A leucine on a helix of the target, a DUF1870 domain-containing protein from Enterobacterales, lay where all three binding loops of a nanobody met. Around it were other nonpolar side chains, bordered by acidic and basic residues.

Target sequence: MTNKELKALRQILALECSEAAEHIGQVTTRTWQRWEDGSRAVPDDVANEITDFATLRDNMTEDRFEEFRRKGERITLNFYMTVDEFEKATGKRNVVMWKITNSVAGECLSAGIANLI

Starting nanobody sequence: QLQLVESGGGLVQAGGSMRLSCAASGTIRVRPMGWHRQAPGKQRELVARIVISITDYDDSVKGRFTISRDNTKNTVYLQMNSLKVEDTAVYYCAAGPKYDFNDDNGEYYWGQGTQVTVSS

Predicted starting complex, target first:
Amino acid sequence: MTNKELKALRQILALECSEAAEHIGQVTTRTWQRWEDGSRAVPDDVANEITDFATLRDNMTEDRFEEFRRKGERITLNFYMTVDEFEKATGKRNVVMWKITNSVAGECLSAGIANLI
Amino acid sequence: QLQLVESGGGLVQAGGSMRLSCAASGTIRVRPMGWHRQAPGKQRELVARIVISITDYDDSVKGRFTISRDNTKNTVYLQMNSLKVEDTAVYYCAAGPKYDFNDDNGEYYWGQGTQVTVSS
């Protein structure tokens, strides 16, 4: 995995560097930034995990498109302004899942298949 | 169709430990997986869930139970420590037909269940 690919996947997941460093890399934000600027090689385990989260996001998006096709009308998706709102709604504090949920919702809005609440 | 087979249940004394296994018929790599339980006369409740490295636990089992997965064996585990009589239930492995970790109301693929009995 190249430094540019790592950065692109983090951005598609809507993660800040600090969030990806903590929840995926289990490293400092500075170490994560060195992976993204190319001054340090991306570890294989980090590359595999961020790829798995990107695959999960793609599958979640596909599920929403299937829901739209099945219903024949725009679907309504939650978008959470804070992790506290996400936690209140879902019962658990999951920063990565909060950001992936919003990223999927934003894509569905942009594609014209969803309105957000 | 994903098929799930639980194993590892049985009788254990309070304070003891037990490990449940759930073998899946296909890949679980990025699929949300979970353990639920149903005590006699009660509704089925979520115990633990996992997707990739993200885990989530009911407050009643936090610190005592650990969910884990082995993608090469397509198997999910529930390690149960410091067992209490109130943990007595049928334990069900579940997998989402949806990839939304946050949707507990999604249609799940379910195993047959395995009985866990905790004696005092």
């Amino acid at each position: 995995m190249t430094n540019k690919e790592l950065k692109a996947l983090r951005q598609i997941l809507a993660l800040e560097c600090s969030e990806a460093a903590e929840h995926i890399g289990q490293v400092t934000t500075r170490t994560w930034q060195r992976w993204e600027d190319g001054s340090r090689a991306v570890p294989d385990d980090v590359a595999n995990e961020i790829t798995d989260f990107a695959t999960l996001r793609d599958n979640m998006t596909e599920d929403r498109f299937e829901e739209f096709r099945r219903k024949g009308e725009r679907i309504t998706l939650n978008f959470y302004m804070t992790v506290d709102e996400f936690e209140k709604a879902t019962g658990k504090r999951n920063v990565v899942m909060w950001k992936i949920t919003n990223s999927v919702a934003g894509e569905c809005l942009s594609a014209g298949i969803a309105n957000l609440i | 169709q994903l098929q799930l087979v639980e194993s590892g249940g049985g009788l254990v004394q309070a304070g003891g430990s037990m490990r449940l296994s759930c073998a899946a018929s296909g890949t679980i790599r990025v699929r949300p997986m979970g353990w639920h339980r149903q005590a006699p006369g009660k509704q089925r409740e979520l115990v633990a869930r996992i997707v990739i490295s993200i885990t989530d636990y009911d407050d009643s089992v936090k610190g005592r139970f650990t969910i884990s997965r082995d993608n090469t064996k397509n198997t999910v585990y529930l390690q149960m420590n410091s067992l209490k009589v109130e943990d007595t239930a049928v334990y069900y492995c579940a997998a989402g037909p949806k990839y939304d970790f946050n949707d507990d109301n999604g249609e799940y693929y379910w195993g047959q269940g395995t009985q866990v009995t905790v004696s005092s």

Every structure here, and every gain, loss or lack of change, was a computational estimate rather than a measurement.

In the starting design, CDR1 rested against target Asp52 and Thr55. CDR2 covered target Phe53 and the central leucine, Leu56, while CDR3 stretched from that leucine to target Thr90 and Met97. Each variant added one binder mutation to the best design so far, and a mutation was carried forward only if the variant ranked better.

## Leucine at 99

The first variant had leucine in place of Tyr99, a CDR3 residue that lay against target Leu56 and Asn59. It ranked worse than the starting design. The leucine only grazed target Met60 and Asp63, and binder Asn102 lost contact with target Thr90. Although hydrophobic, leucine probably lacked the reach and broad face of the aromatic ring.

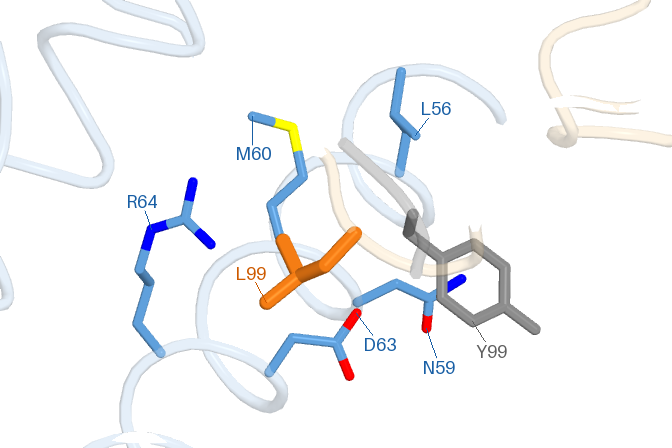
Leucine in place of Tyr99, with the old side chain gray, the new one orange, and target Leu56, Asn59, Met60, Asp63 and Arg64 blue. Throughout, dashed lines are the polar contacts of just the one model drawn; the discussion ignores those that don't recur across predictions.

## Tyrosine at 53

Tyrosine went in place of Ser53, which hydrogen-bonded from CDR2 to target Glu49. Predicted binding was greatly reduced. The nanobody could not be placed on the target with confidence. Both side chains carry a hydroxyl, but tyrosine holds it much farther out, on a ring that may not have fitted.

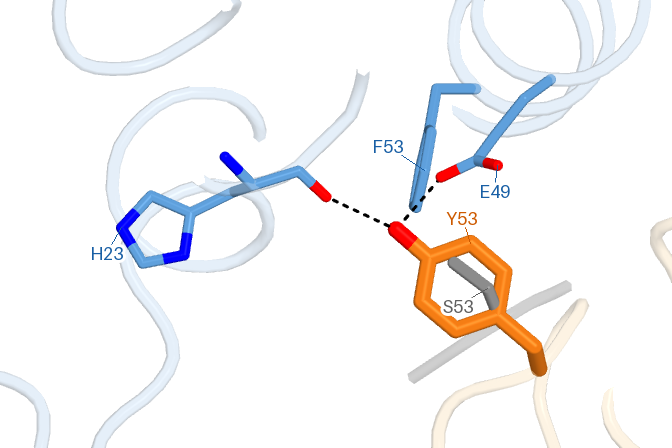
Tyrosine in place of Ser53, with target His23, Glu49 and Phe53.

## Lysine at 56

Binder Asp56, in CDR2, leaned on target Lys92 and formed a salt bridge with it. With lysine in place of Asp56, the design ranked far worse. No reliable binding arrangement emerged. Reversing the charge presumably turned an attraction into repulsion between two lysines.

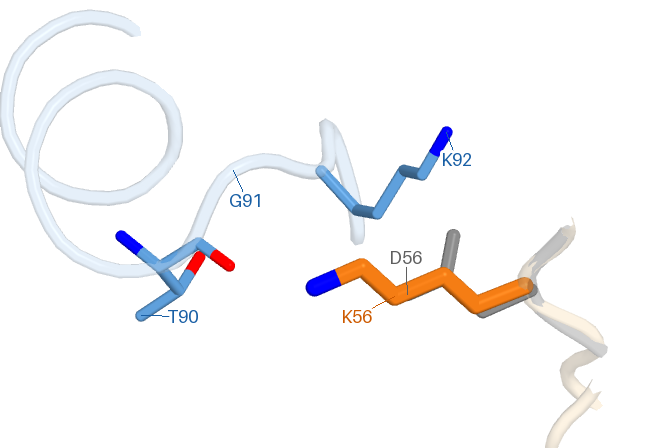
Lysine in place of Asp56, laid onto the earlier design's pose, with target Thr90, Gly91 and Lys92.

## Lysine at 30

In CDR1, lysine was put in place of Val30, which touched target Asp52 and Thr55. The mutation was predicted to impair binding severely, and the geometry of the complex became uncertain. A nearby acid does not guarantee a salt bridge: this spot may have needed a compact side chain that could sit close against the helix.

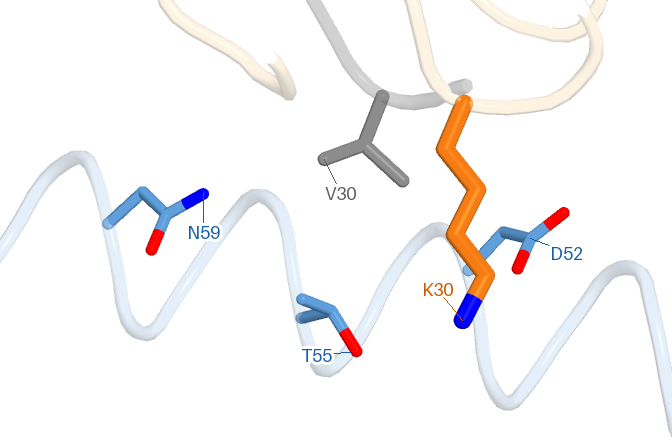
Lysine in place of Val30, with target Asp52, Thr55 and Asn59.

## Tryptophan at 101

This variant carried tryptophan in place of Phe101, the CDR3 ring resting on target Met97. Predicted binding was essentially unchanged, so phenylalanine stayed. Tryptophan kept the methionine contact and also reached target Lys92. There seemed to be room for a larger ring, but little to gain from it.

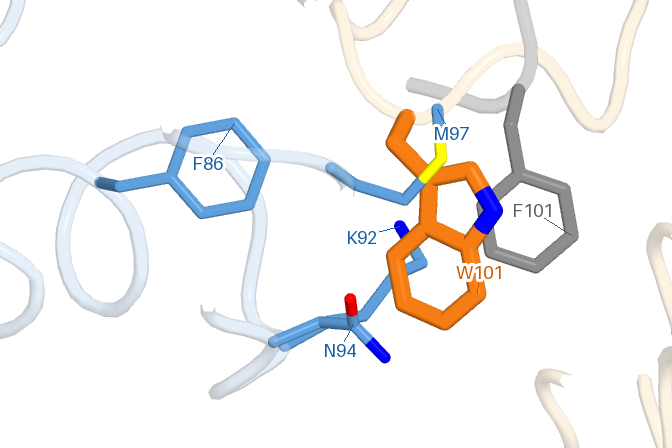
Tryptophan in place of Phe101, with target Phe86, Lys92, Asn94 and Met97.

## Glycine at 56

Glycine was tried in place of Asp56, the binder's salt-bridge partner for target Lys92. The variant underperformed in silico. Having no side chain, glycine made no lasting contact with the target. The penalty was smaller than with lysine, consistent with the loss of an attraction costing less than its reversal.

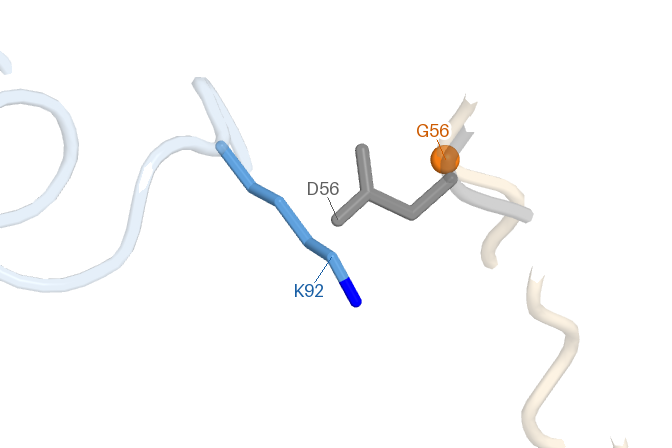
Glycine in place of Asp56, with target Lys92.

## Tyrosine at 51

Binder Val51, in CDR2, touched target Leu56. Tyrosine in place of Val51 was inferior by the score. The ring still met the leucine, but the nanobody shifted. Binder Ser53 gained a hydrogen bond to the backbone of target His23, and binder Tyr99 touched and hydrogen-bonded to target Asp52. Meanwhile binder Arg29, Val30 and Ile52 lost their packing against target Asp52, Thr55 and Leu56, respectively. The extra bulk apparently disturbed more than the new bonds repaid.

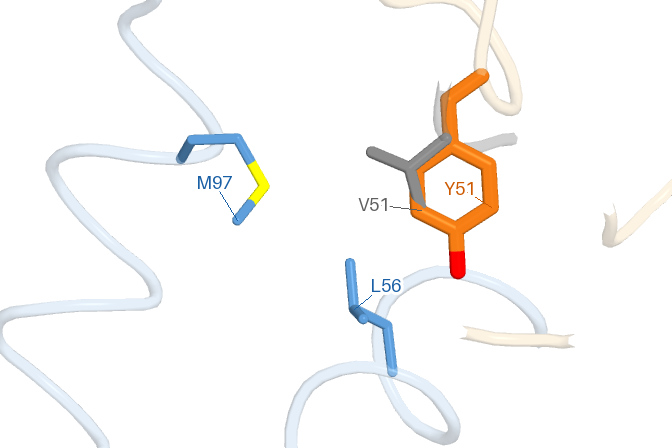
Tyrosine in place of Val51, with target Leu56 and Met97.

## Arginine at 52

Arginine went in place of Ile52, a CDR2 residue nestled among target Asp52, Phe53 and Leu56. This variant ranked far worse. Its modelled complex was too uncertain for contacts to be read. A long, charged side chain was probably a poor match for the phenylalanine and leucine, even with an aspartate beside them.

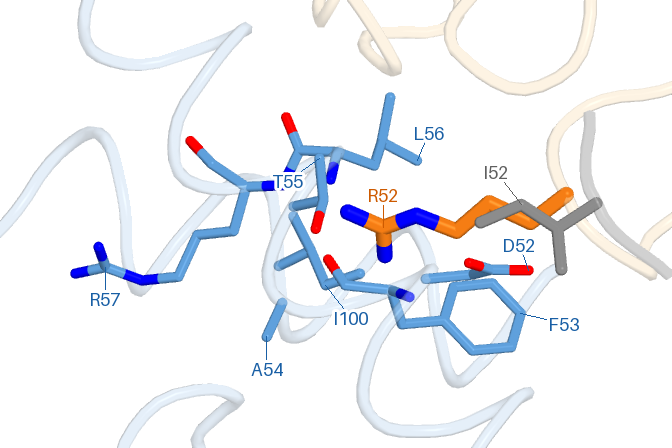
Arginine in place of Ile52, laid onto the earlier design's pose, with target residues including Asp52, Phe53, Leu56 and Arg57.

## Tyrosine at 49

Binder Arg49, in CDR2, only brushed target Thr90 and Lys92. Tyrosine in place of Arg49 ranked about the same and was not kept. The ring settled against target Lys92 and the nanobody moved. Binder Phe101 reached target Phe86, and binder Asp100 met target Met60 while nearing the like-charged Asp63. Binder Tyr99 left target Leu56 and Asn59, and binder Lys98 drew away from the like charge of target Arg64. Gains and losses seem to have cancelled.

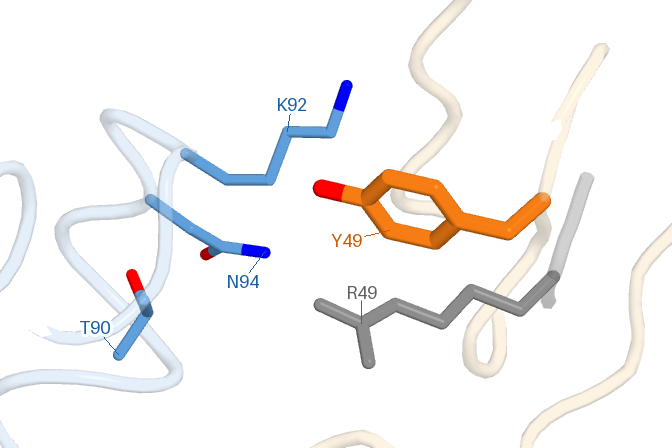
Tyrosine in place of Arg49, with target Thr90, Lys92 and Asn94.

## Tyrosine at 102

In CDR3, tyrosine was put in place of Asn102, which lay against target Thr90. The mutation was predicted to improve binding, and this variant became the best design so far.

The tyrosine kept the threonine contact and extended to target Phe86, Lys92 and Met97. Elsewhere, binder Val30 reached target Leu56 and binder Tyr99 reached target Met60, while binder Ile54 left target Val96 and binder Lys98 moved away from target Arg64. An aromatic ring can pack against phenylalanine, methionine and the hydrocarbon stem of lysine, so it likely covered a surface that the short, polar asparagine had left unused.

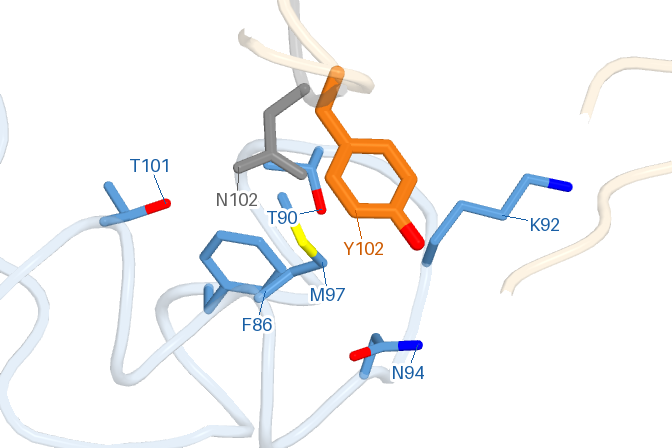
Tyrosine in place of Asn102, with target residues including Phe86, Thr90, Lys92 and Met97.

## Threonine at 52

With Tyr102 now in the binder, threonine went in place of Ile52, which still contacted target Asp52, Phe53 and Leu56. Predicted binding fell sharply, and no dependable placement was found. Threonine branches as isoleucine does, but is shorter and bears a hydroxyl that was probably costly to bury against nonpolar neighbours.

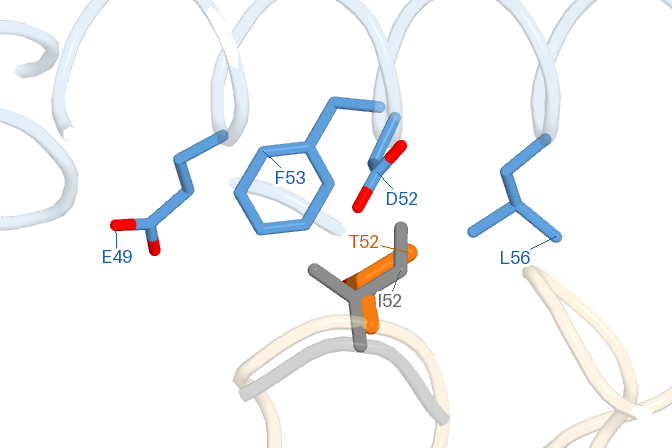
Threonine in place of Ile52, with target Glu49, Asp52, Phe53 and Leu56.

## Glutamine at 99

Binder Tyr99 now lay along target Leu56, Asn59 and Met60, with a backbone hydrogen bond to target Asp63. Glutamine in place of Tyr99 was far inferior by the score. It rested only on target Asp63, and binder Val30 lost target Leu56. Binder Ile54 regained target Val96 and binder Tyr102 hydrogen-bonded to target Asn94, without making up the difference. As with leucine, the likely cause was the loss of a ring spanning this helix face.

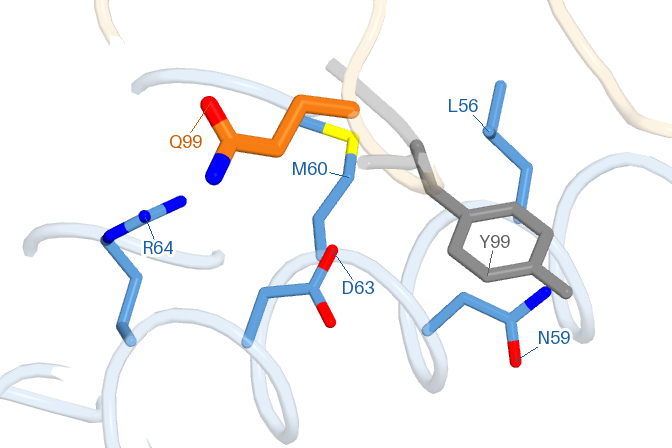
Glutamine in place of Tyr99, with target Leu56, Asn59, Met60, Asp63 and Arg64.

## Glutamine at 96

Glutamine was tried in place of Gly96, near the beginning of CDR3 and without any persistent target contact. The variant outperformed the best design so far in silico, so Gln96 was carried forward with Tyr102. Glutamine made no stable contact either, leaving the gain unexplained by the interface. Replacing a flexible glycine may have steadied the loop.

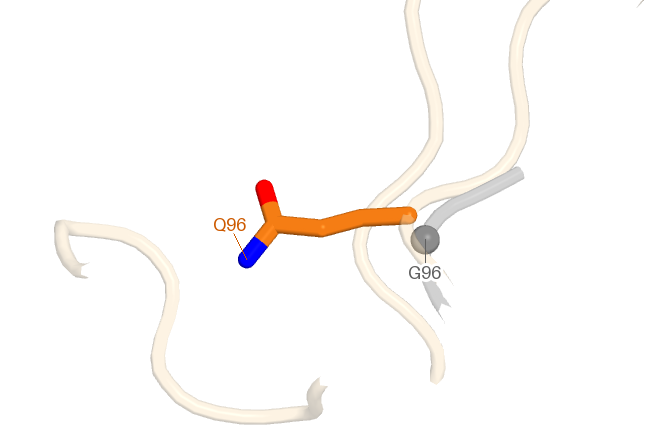
Glutamine in place of Gly96, with no target residue close enough to be drawn.

## Isoleucine at 97

The neighbouring binder residue, Pro97, likewise had no regular partner on the target. With isoleucine in place of Pro97, predicted binding was improved, and the mutation joined Gln96 and Tyr102 in the best design so far. Isoleucine did not engage the target, so contacts again offered no explanation. Removing proline's backbone constraint might have let CDR3 sit more comfortably.

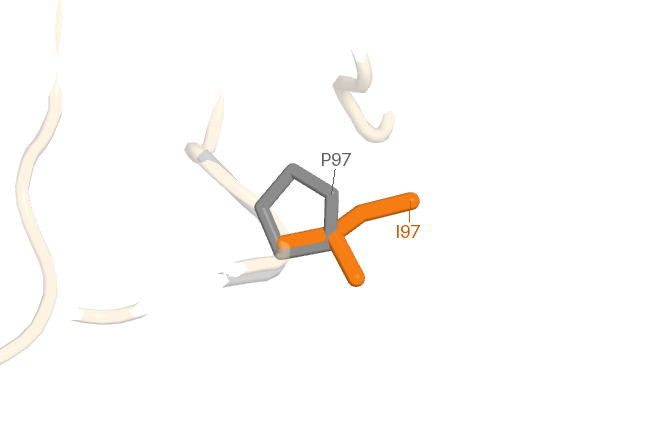
Isoleucine in place of Pro97, with no target residue near enough to show.

## Valine at 52

Valine went in place of Ile52, the binder residue seated against target Asp52, Phe53 and Leu56. The two designs ranked about equally, and isoleucine was retained. Valine kept target Asp52 and Phe53 but fell short of Leu56. Threonine is almost the same size and had fared far worse, which suggested that nonpolar character mattered more here than full length.

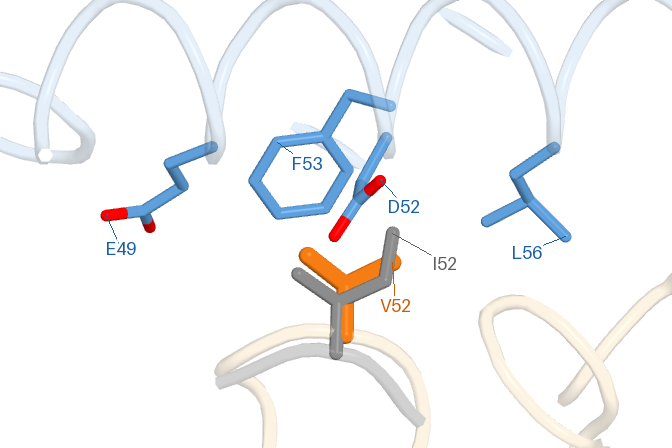
Valine in place of Ile52, with target Glu49, Asp52, Phe53 and Leu56.

## Proline at 56

This variant had proline in place of Asp56, which was still paired with target Lys92. Predicted binding was reduced. Proline merely skimmed the lysine. Binder Phe101 gained target Leu56 and Met60, and binder Tyr99 made a backbone hydrogen bond to target Arg64. However, binder Val51 left target Leu56, binder Asp100 left target Met60, and binder Asp103 lost a salt bridge to target Arg64. Lysine, glycine and proline all removed the negative charge facing target Lys92, the simplest explanation for their shared decline.

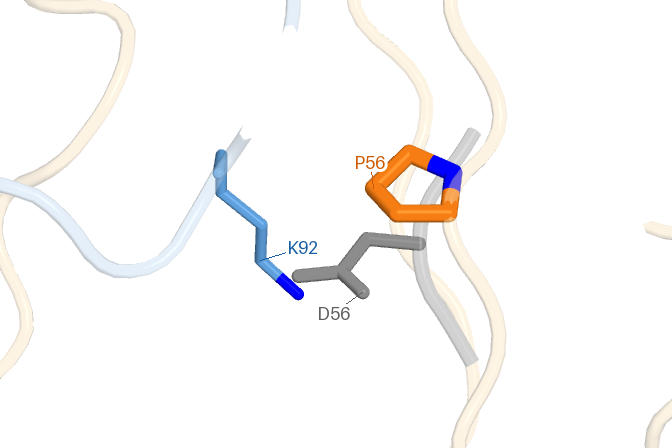
Proline in place of Asp56, with target Lys92.

## Glutamine at 51

Glutamine was put in place of Val51, which rested on target Leu56. The variant ranked worse. The leucine contact survived and binder Tyr102 gained a hydrogen bond to target Asn94, but binder Tyr99 lost target Met60 and binder Asp100 lost a salt bridge to target Arg64. Taken with the tyrosine variant, this suggested that larger side chains here unsettled other parts of the interface.

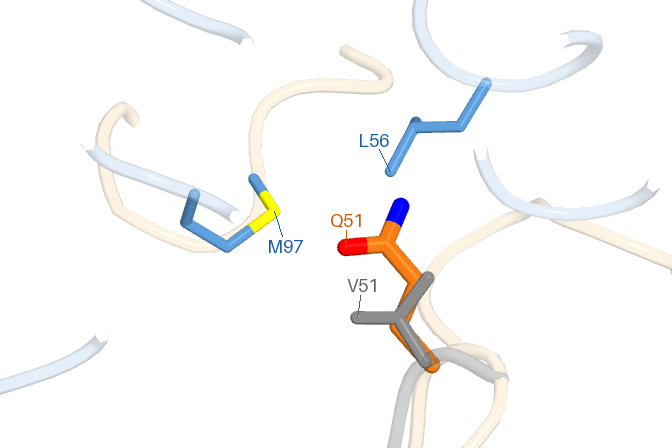
Glutamine in place of Val51, with target Leu56 and Met97.

## Valine at 103

Binder Asp103, in CDR3, formed a salt bridge with target Arg64. Valine in place of Asp103 left predicted binding about the same and was not adopted. Valine had no sustained target contact, while binder Lys98 came to rest on target Asp63. The bridge may have been dispensable because binder Asp100 also paired with that arginine.

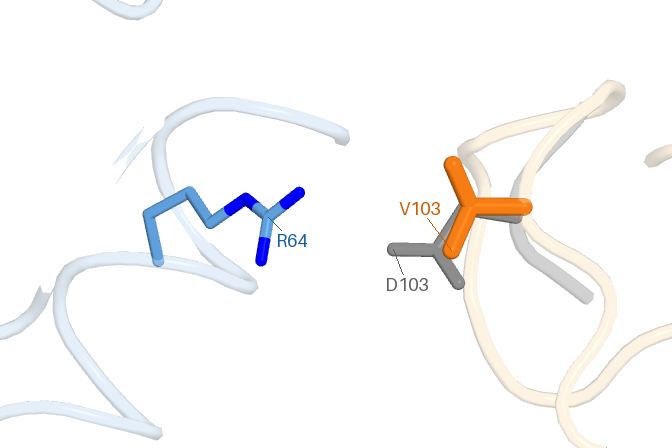
Valine in place of Asp103, with target Arg64.

## The resulting design

The best design overall combined glutamine in place of Gly96, isoleucine in place of Pro97 and tyrosine in place of Asn102, all in CDR3. It ranked far better than the starting design, and its interface was predicted with confidence.

Final nanobody sequence: QLQLVESGGGLVQAGGSMRLSCAASGTIRVRPMGWHRQAPGKQRELVARIVISITDYDDSVKGRFTISRDNTKNTVYLQMNSLKVEDTAVYYCAAQIKYDFYDDNGEYYWGQGTQVTVSS

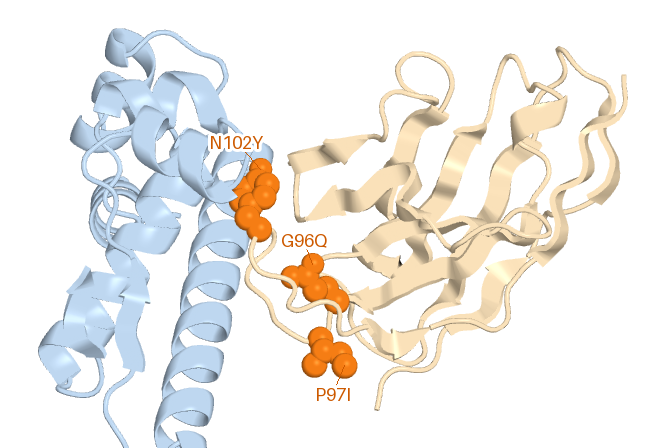
The whole final complex, with the target pale blue, the binder pale orange, and the mutated binder side chains Gln96, Ile97 and Tyr102 as orange spheres.

Against target Asp52, Phe53, Thr55 and Leu56, the predictions favored compact nonpolar side chains: valine at binder positions 30 and 51, and isoleucine or valine at 52. Beside these they favored a small hydrogen-bonding residue, binder Ser53, facing target Glu49, and an acid, binder Asp56, facing target Lys92. Binder Arg29 paired with target Asp52 and binder Ile54 touched target Phe53 and Met97, but neither position was varied.

In CDR3, the predictions favored aromatic rings, with binder Tyr99 along target Leu56, Asn59 and Met60, and binder Tyr102 among target Phe86, Thr90, Lys92, Asn94 and Met97. Binder Gln96 and Ile97 were preferred despite making no steady contact, possibly through loop shape. An aromatic ring at binder position 49, a larger ring at 101 and the acid at 103 made little difference. The binder changes to avoid, by these estimates, were positive charge at 30, 52 or 56, a polar residue at 52, added bulk at 51 or 53, and loss of the acid at 56 or the ring at 99.